Designing a minibinder for a Vagococcus methyltransferase

The target is methylated-DNA--[protein]-cysteine S-methyltransferase from Vagococcus.

Target sequence: MYAEHLDVWGEFFLLVVDEIGVVFLGEEHRFENYRLSKSLKQPSWDEPEKIQFYKKSVYEYLEGVSKSIDLPISSVGKGTDFQEKVWQGLLAIPYSKTISYGELAESIGCPSSVRAVATAVGKNPLLLIRPCHRVIRSSGELGEYAGGCELKKRLLELEKI

Starting binder: MSRKERYRVMSEIFREFAAEVEPENFEEVWKAVKEAAKHPEIKAFFDRPELSEEEKKELRRKMRKRVRKLLKERGVL

Backbone model:
């Protein structure tokens, strides 16, 4: 696995990739929890040619050049069947659109599981790539975000929401 | 010192203290690292264009000292 730090508007993100695709994108301390839970080794650093393609795609989204981050996703980070169902539902949310946690639950055939859906959204290991920032409460409140509420606001502003 | 170099120092310090605590405290460790990085003594190192090897060791020593103090004050250590 290969890693590089990204500057996301003054916040430190960690991008981790393997030979298949993206393993993790998010905050450092969340990766350390994730790595231990999956029994993964520490990634290698200082190999920019191994990660440059992925880094460029993430920055193009953050700069407003691209509306999506179309990158392969590694199988090493596969969640439970329920988590994977929720995370696939996130990928279907269009740029500049939001849905509620309840609407997400309905869209994946689990309308009675809104709390469990919200928990799975919060455990998304691929921030930005799986657009969990596009899920808000039915009240219009932003809700929790793994990268912090301020970052969620900035992402919605980038997308002109 | 570049932003990439700053992130690496912060990441190294985070991993050292993360090894001393339970995973539920990793967020508090990371908060302490970010706070220590903003302290004037530490920021003075980060703001220099280059550091000697001795200055790099001193930066890490000062960061570790500050992070440990914060974590002890907050009951994490």
């Amino acid at each position: 696995m290969y890693a590089e730090h990204l500057d996301v508007w003054g916040e430190f993100f960690l991008l981790v990739v393997d030979e298949i695709g993206v393993v993790f994108l998010g905050e450092e301390h969340r990766f350390e929890n994730y790595r231990l839970s999956k029994s993964l080794k520490q990634p290698s650093w200082d190999e920019p040619e191994k990660i440059q393609f992925y880094k460029k795609s993430v920055y193009e989204y953050l700069e407003g050049v691209s509306k999506s981050i179309d990158l392969p996703i590694s199988s090493v980070g596969k969640g439970t069947d329920f988590q994977e169902k929720v995370w696939q539902g996130l990928l279907a949310i269009p740029y500049s659109k939001t849905i509620s946690y309840g609407e997400l639950a309905e869209s994946i055939g689990c309308p009675s599981s809104v709390r469990a859906v919200a928990t799975a959204v919060g455990k998304n290991p691929l921030l930005l790539i799986r657009p969990c920032h596009r899920v808000i409460r039915s009240s219009g409140e932003l809700g929790e975000y793994a990268g912090g509420c301020e970052l969620k606001k900035r992402l919605l502003e980038l997308e002109k929401i | 010192m570049s932003r990439k170099e700053r992130y690496r120092v912060m990441s190294e310090i985070f991993r050292e203290f993360a090894a001393e605590v339970e995973p539920e405290n990793f967020e508090e460790v990371w908060k302490a690292v970010k706070e220590a990085a903003k302290h004037p003594e530490i920021k003075a190192f980060f703001d220099r264009p280059e550091l000697s090897e001795e200055e790099k060791k001193e930066l890490r020593r000062k960061m570790r000292k500050r992070v440990r103090k914060l974590l002890k004050e907050r009951g994490v250590l």

Every structure and outcome we discuss is a computational prediction, not a measurement.

Mutant 1. We begin with R8Y in the binder's first helix, where arginine forms a salt bridge with target D46. Relative to the starting sequence, our working design, this is predicted to make a poorer binder. The mutant has no reliable docked position, but a neutral tyrosine cannot replace that charge pairing, which probably matters.

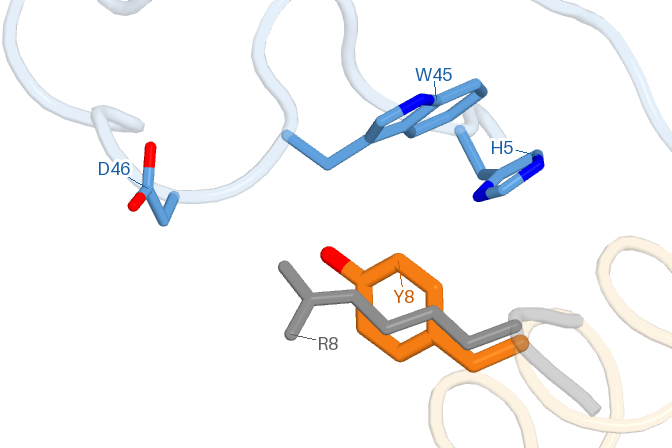
R8Y near target H5, W45 and D46, with the old side chain gray, the new one orange and target residues blue. These views use one predicted model apiece and draw its polar contacts as dashes; the text goes by what most predictions agree on, which may be fewer bonds.

Mutant 2. R3Y changes another arginine on that helix, this one paired with target D7. The predicted outcome is a loss of affinity. The binding arrangement is uncertain, though giving up the attraction to D7 may contribute.

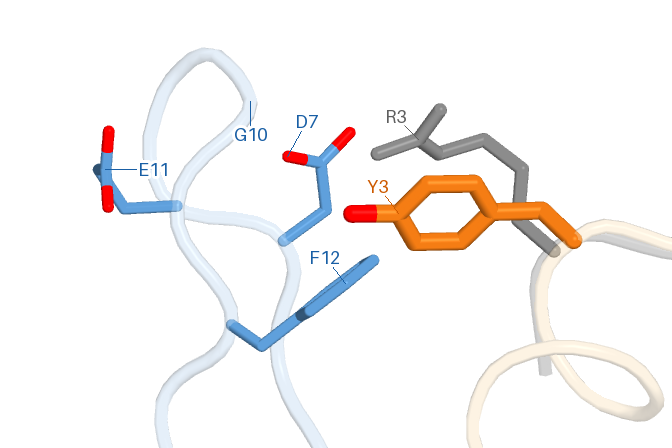
R3Y with target D7, G10, E11 and F12.

Mutant 3. Now we combine R3N with M10L, replacing both the partner of target D7 and a methionine that rests against target F12. Predicted binding is on par with that of the working design, which we keep. With no trustworthy placement, we cannot say why, or separate the substitutions. Apparently the loss of R3 can be tolerated in some settings.

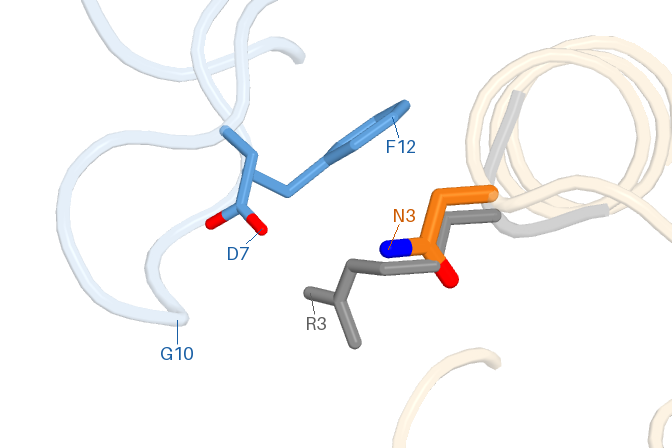
R3N with target D7, G10 and F12.

Mutant 4. In the binder's second helix we try P23L. The proline's backbone makes a hydrogen bond with target N33. This variant is predicted to perform worse than the working design. Its position on the target is unresolved; perhaps a branched, oily side chain fits poorly beside that polar amide.

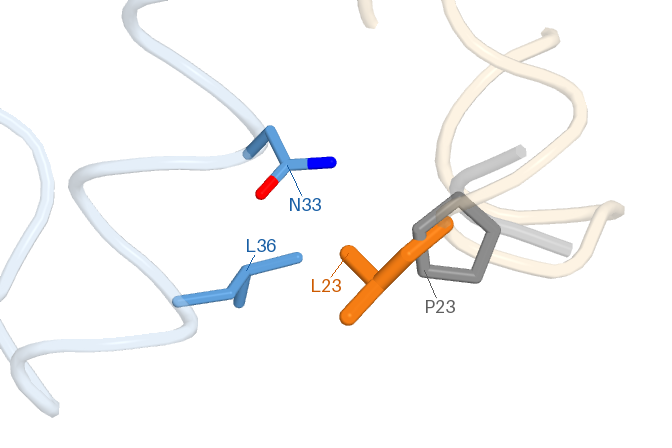
P23L with target N33 and L36.

Mutant 5. R3A trims the arginine that pairs with target D7 down to a methyl group. This makes a poorer predicted binder than the working design. We get no dependable complex, but the result suggests that tyrosine's bulk was not the whole problem in mutant 2.

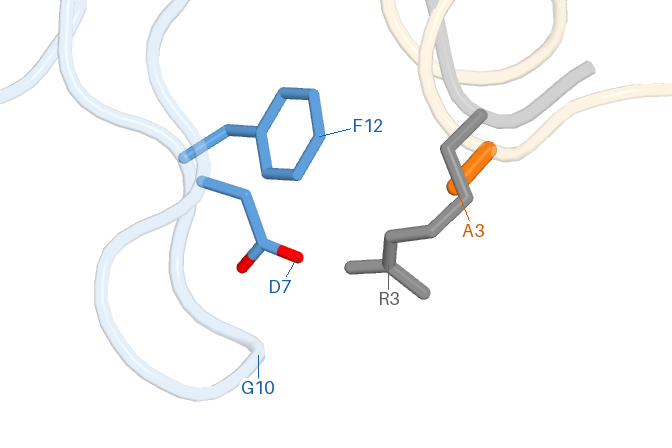
R3A with target D7, G10 and F12.

Mutant 6. Y7D replaces a ring on the first helix that lies against target H5, D7 and F12. The prediction is a loss of affinity. The docking is uncertain, but aspartate offers little packing surface and would put a negative charge near the target's own D7.

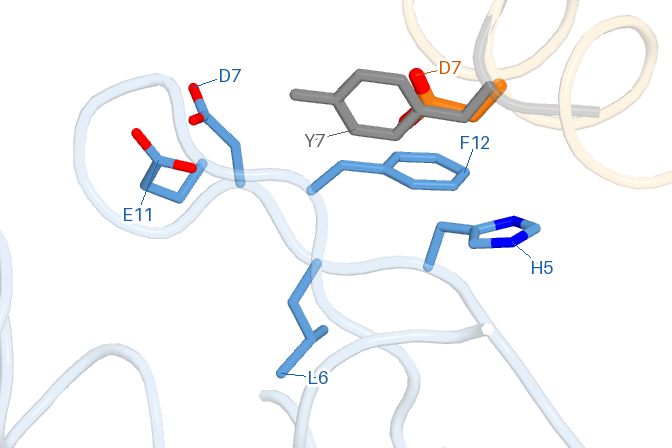
Y7D with target H5, L6, D7, E11 and F12.

Mutant 7. With P23Q, we return to the proline whose backbone bonds to target N33. Predicted binding is better than that of the working design, so we carry Q23 forward. The glutamine hydrogen-bonds to N33 and leans against target L36. Elsewhere, binder K4 and K34 gain salt bridges with target E4 and E27, respectively. Glutamine probably suits this spot because it combines a stem that can pack with a polar tip, which leucine lacks.

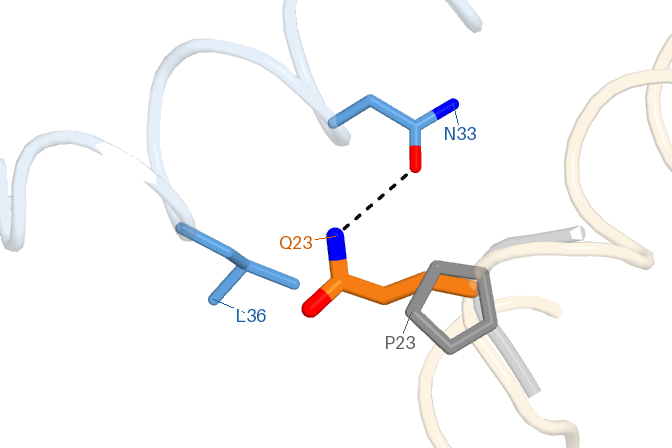
P23Q with target N33 and L36.

Mutant 8. We try Y7D on this new background, where the tyrosine touches target H5 and F12. The variant is predicted to perform far worse than the working design. Again no convincing complex emerges, and the repeated penalty suggests that a small acid cannot stand in for this ring.

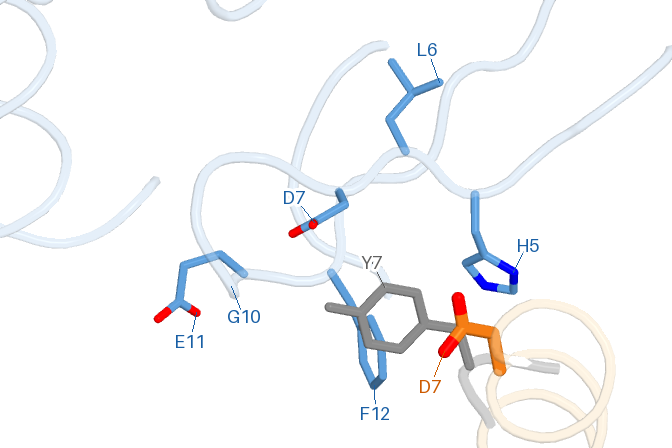
Y7D with target H5, L6, D7, G10, E11 and F12.

Mutant 9. W30Y changes a second-helix tryptophan that hydrogen-bonds to target E27 and sits against E28 and H29. It makes a better predicted binder and joins the working design. The tyrosine bonds to the backbone of target F12 and nestles against F12, E27 and H29. Binder Y7 gains a hydrogen bond to target D7, binder R15 meets target W45, and binder K34 trades its bridge with target E27 for contact with F12. The smaller ring likely preserves packing while bringing a hydroxyl within reach of the backbone.

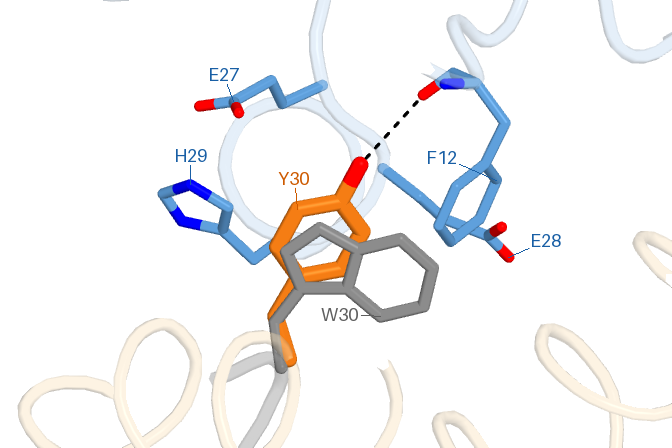
W30Y with target F12, E27, E28 and H29.

Mutant 10. Next comes Y7R, at the tyrosine that now contacts target H5, D7 and F12 and hydrogen-bonds to D7. The predicted outcome is a large loss of affinity. Arginine still touches H5 and F12 but forms no salt bridge with D7, and binder K34 slips off F12. This site seems to favor a flat ring over either charge.

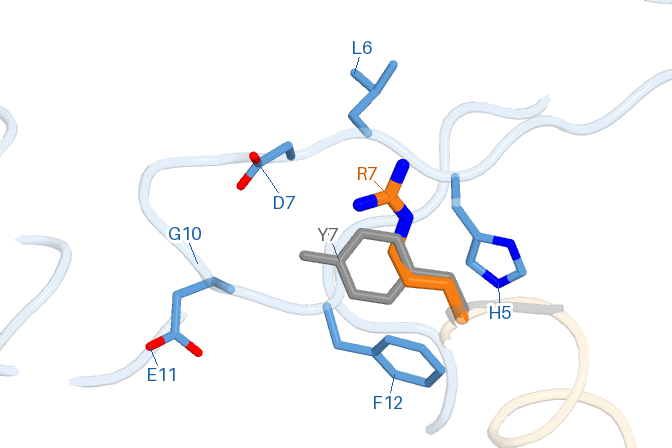
Y7R with target H5, L6, D7, G10, E11 and F12.

Mutant 11. M10W enlarges the methionine lying against target F12. Predicted binding is far worse than that of the working design. Tryptophan still touches F12, while binder K34 no longer does. The contacts hardly explain so large a drop, though a rigid double ring may crowd a place that flexible methionine fits.

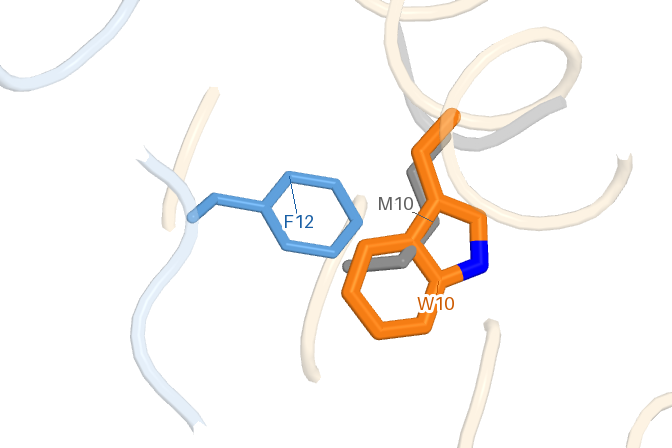
M10W with target F12.

Mutant 12. Here we pair Q23N with K34Q. The glutamine bonds to target N33 and touches L36, while the lysine bridges to target E11 and rests on F12. This variant is predicted to perform worse than the working design. N23 only grazes its former partners and Q34 has no lasting contact, although binder S11 picks up target H5. Shorter reach and lost charge are both plausible causes.

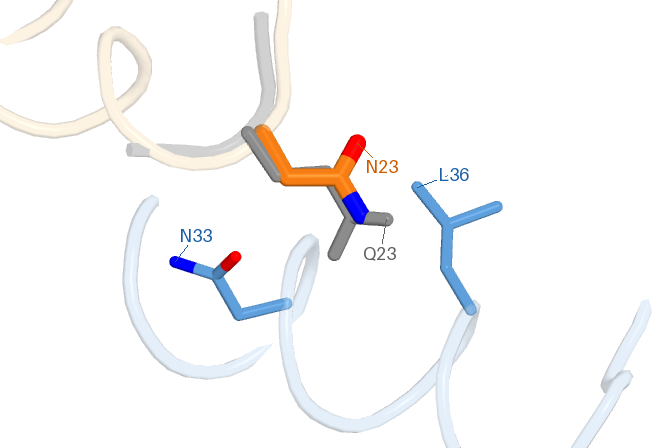
Q23N with target N33 and L36.

Mutant 13. R8H and F26N change the partner of target D46 and a second-helix ring lying across target E32, N33 and L36. Together they make a much poorer predicted binder than the working design. H8 has no stable partner, and N26 makes only a hydrogen bond to N33. Binder Q23 shifts its bond to the N33 backbone and packs against that residue, while binder K34 leaves target F12. The lost bridge and the lost ring could each be responsible.

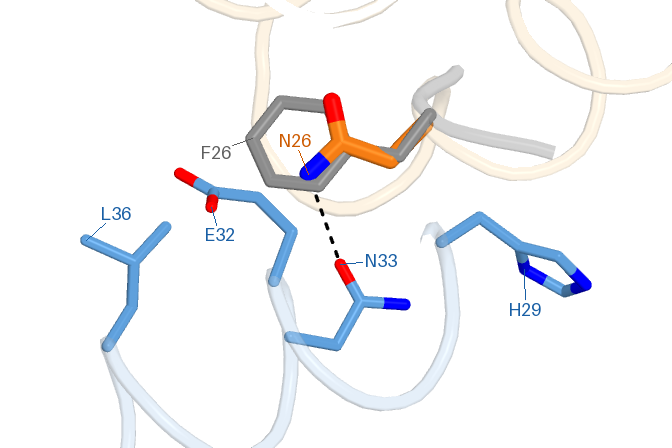
F26N with target H29, E32, N33 and L36.

Mutant 14. S11N alters a first-helix serine that hydrogen-bonds to target E28. The prediction is a large loss of affinity, with no reliable bound arrangement. Asparagine can also make hydrogen bonds, so its size or geometry may be the difficulty.

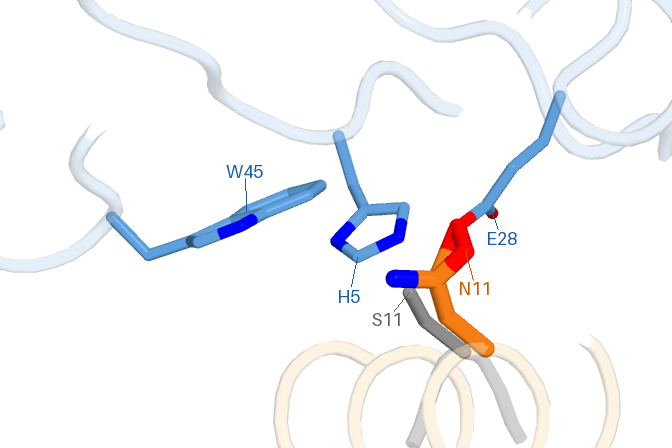
S11N with target H5, E28 and W45.

Mutant 15. We combine Y30S with A37L. The tyrosine bonds to the target's F12 backbone and contacts F12, E27 and H29; the alanine has no consistent partner. Predicted binding is worse than that of the working design. S30 keeps only H29, L37 finds no steady contact, and binder K34 swaps target F12 for a bridge to target E27. The missing ring is the likelier cause, though it is not tested alone.

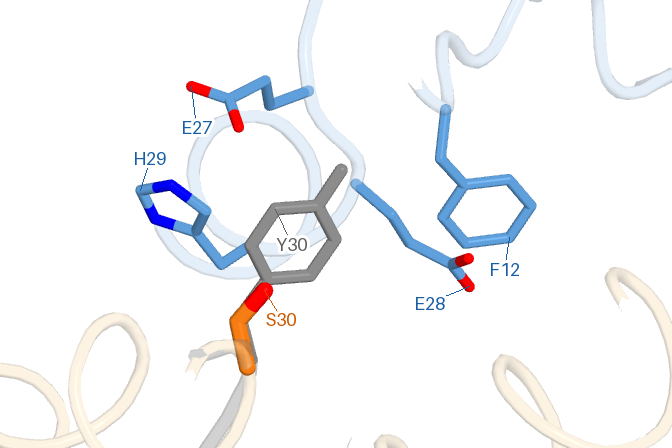
Y30S with target F12, E27, E28 and H29.

Mutant 16. R6Q changes an arginine with no steady hold on the target, and Y7F removes the hydroxyl from the ring that contacts target H5, D7 and F12 and bonds to D7. The variant is predicted to perform better than the working design, and we keep both substitutions. Q6 remains unengaged, F7 adds target L6 to its packing, and binder R3 gains a hydrogen bond to the target's G10 backbone. The hydroxyl appears dispensable, but we cannot credit either substitution alone.

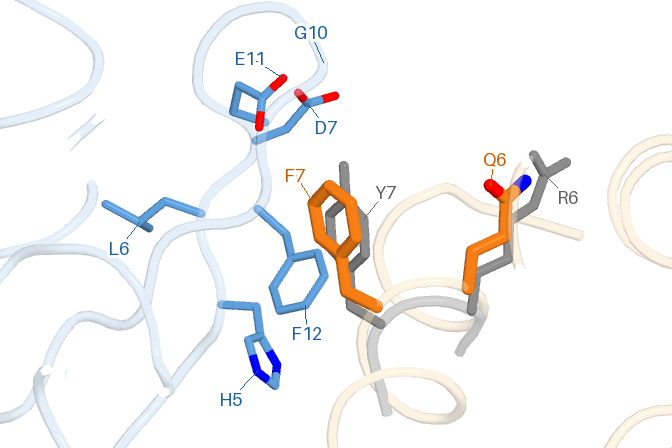
Y7F and R6Q with target H5, L6, D7, G10, E11 and F12.

Mutant 17. Q6I changes that unengaged glutamine, while Y30S replaces the tyrosine that bonds to the target's F12 backbone and touches F12, E27, E28 and H29. The pair makes a poorer predicted binder than the working design. I6 has no regular partner, and S30 again keeps only H29. Binder R3 loses its bond to target G10, and binder F7 loses target L6. Similar declines with different companion substitutions point toward the serine.

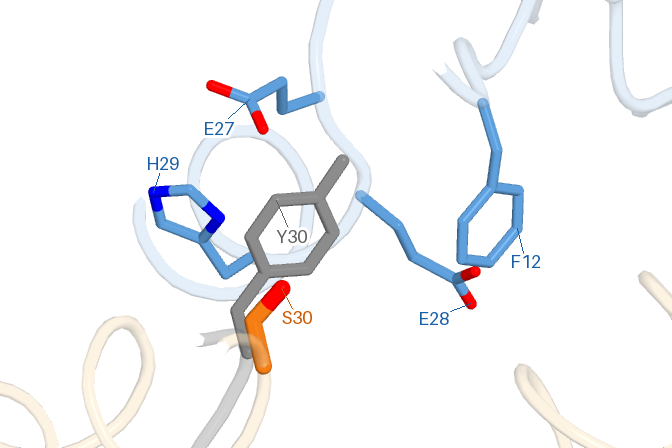
Y30S with target F12, E27, E28 and H29.

Mutant 18. F26S replaces the ring spanning target E32, N33 and L36, and E27Q neutralizes a binder glutamate touching target H29. The predicted outcome is a large loss of affinity. Q27 still touches H29, while S26 is left with a hydrogen bond to N33. As in mutant 13, that bond seems a poor exchange for aromatic packing, although the companion substitution may contribute.

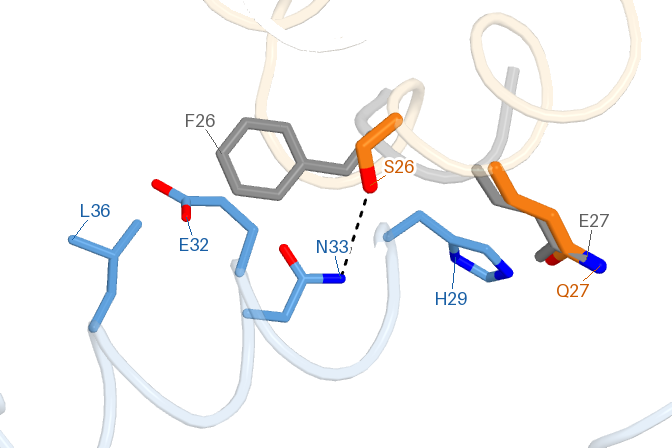
F26S and E27Q with target H29, E32, N33 and L36.

Mutant 19. We pair R3Y with Y30R. The arginine holds target D7 and the G10 backbone; the tyrosine bonds to the target's F12 backbone and contacts F12, E27, E28 and H29. Predicted binding is far worse than that of the working design. No dependable placement emerges, and since both substitutions disturb well-connected residues, either could be the cause.

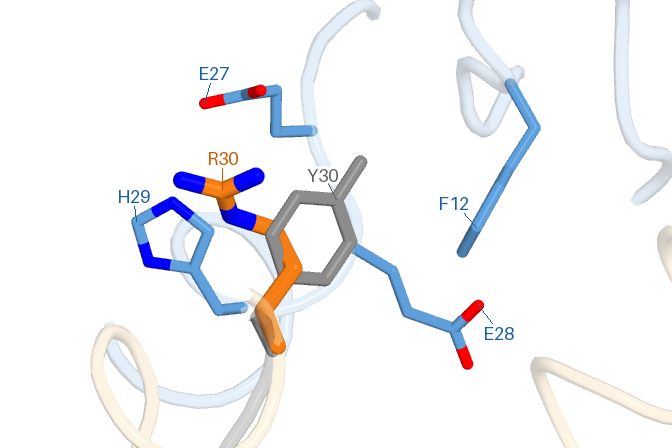
Y30R, laid onto the earlier design's pose, with target F12, E27, E28 and H29.

The best design overall is mutant 16, carrying R6Q, Y7F, P23Q and W30Y. It is predicted to bind far better than the start, and its interface is modelled with confidence.

Final binder: MSRKEQFRVMSEIFREFAAEVEQENFEEVYKAVKEAAKHPEIKAFFDRPELSEEEKKELRRKMRKRVRKLLKERGVL

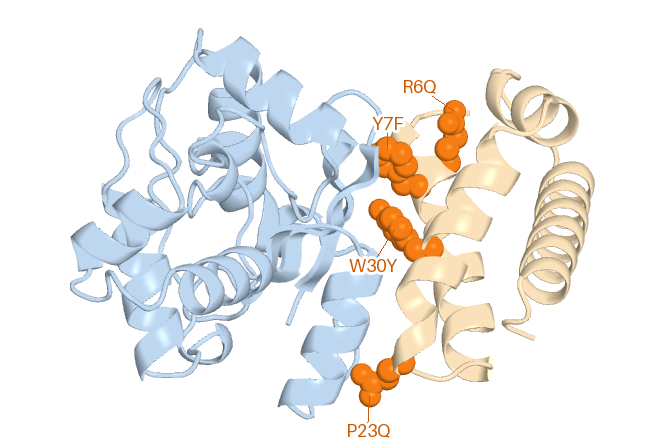
The final complex, with the target pale blue, the binder pale orange and side chains that differ from the start as orange spheres.

So what does this target want? The predictions favor aromatic packing: F7 against the target strand around H5, Y30 beside target F12 with a bond to its backbone, and probably F26 across target E32, N33 and L36. Binder F14 also lies against target E28, H29 and E32, though we have not varied it. Among these rings, the predictions favor modest sizes, with flexible M10 on target F12 and small S11 bonding to target H5 and E28. At binder position 23, they favor a polar side chain long enough to engage both N33 and L36.

Positive residues meet the target's acids: binder R3 with D7, R8 with D46, and K34 with E11 and E27, plus the untested K4 with E4 and R15 with E28. The predictions favor keeping these charges, although R3 can be replaced in one combination. They argue against either charge at position 7, extra bulk at 10 or 11, leucine at 23 and, on the evidence of paired substitutions, small polar residues in place of the rings at 26 and 30.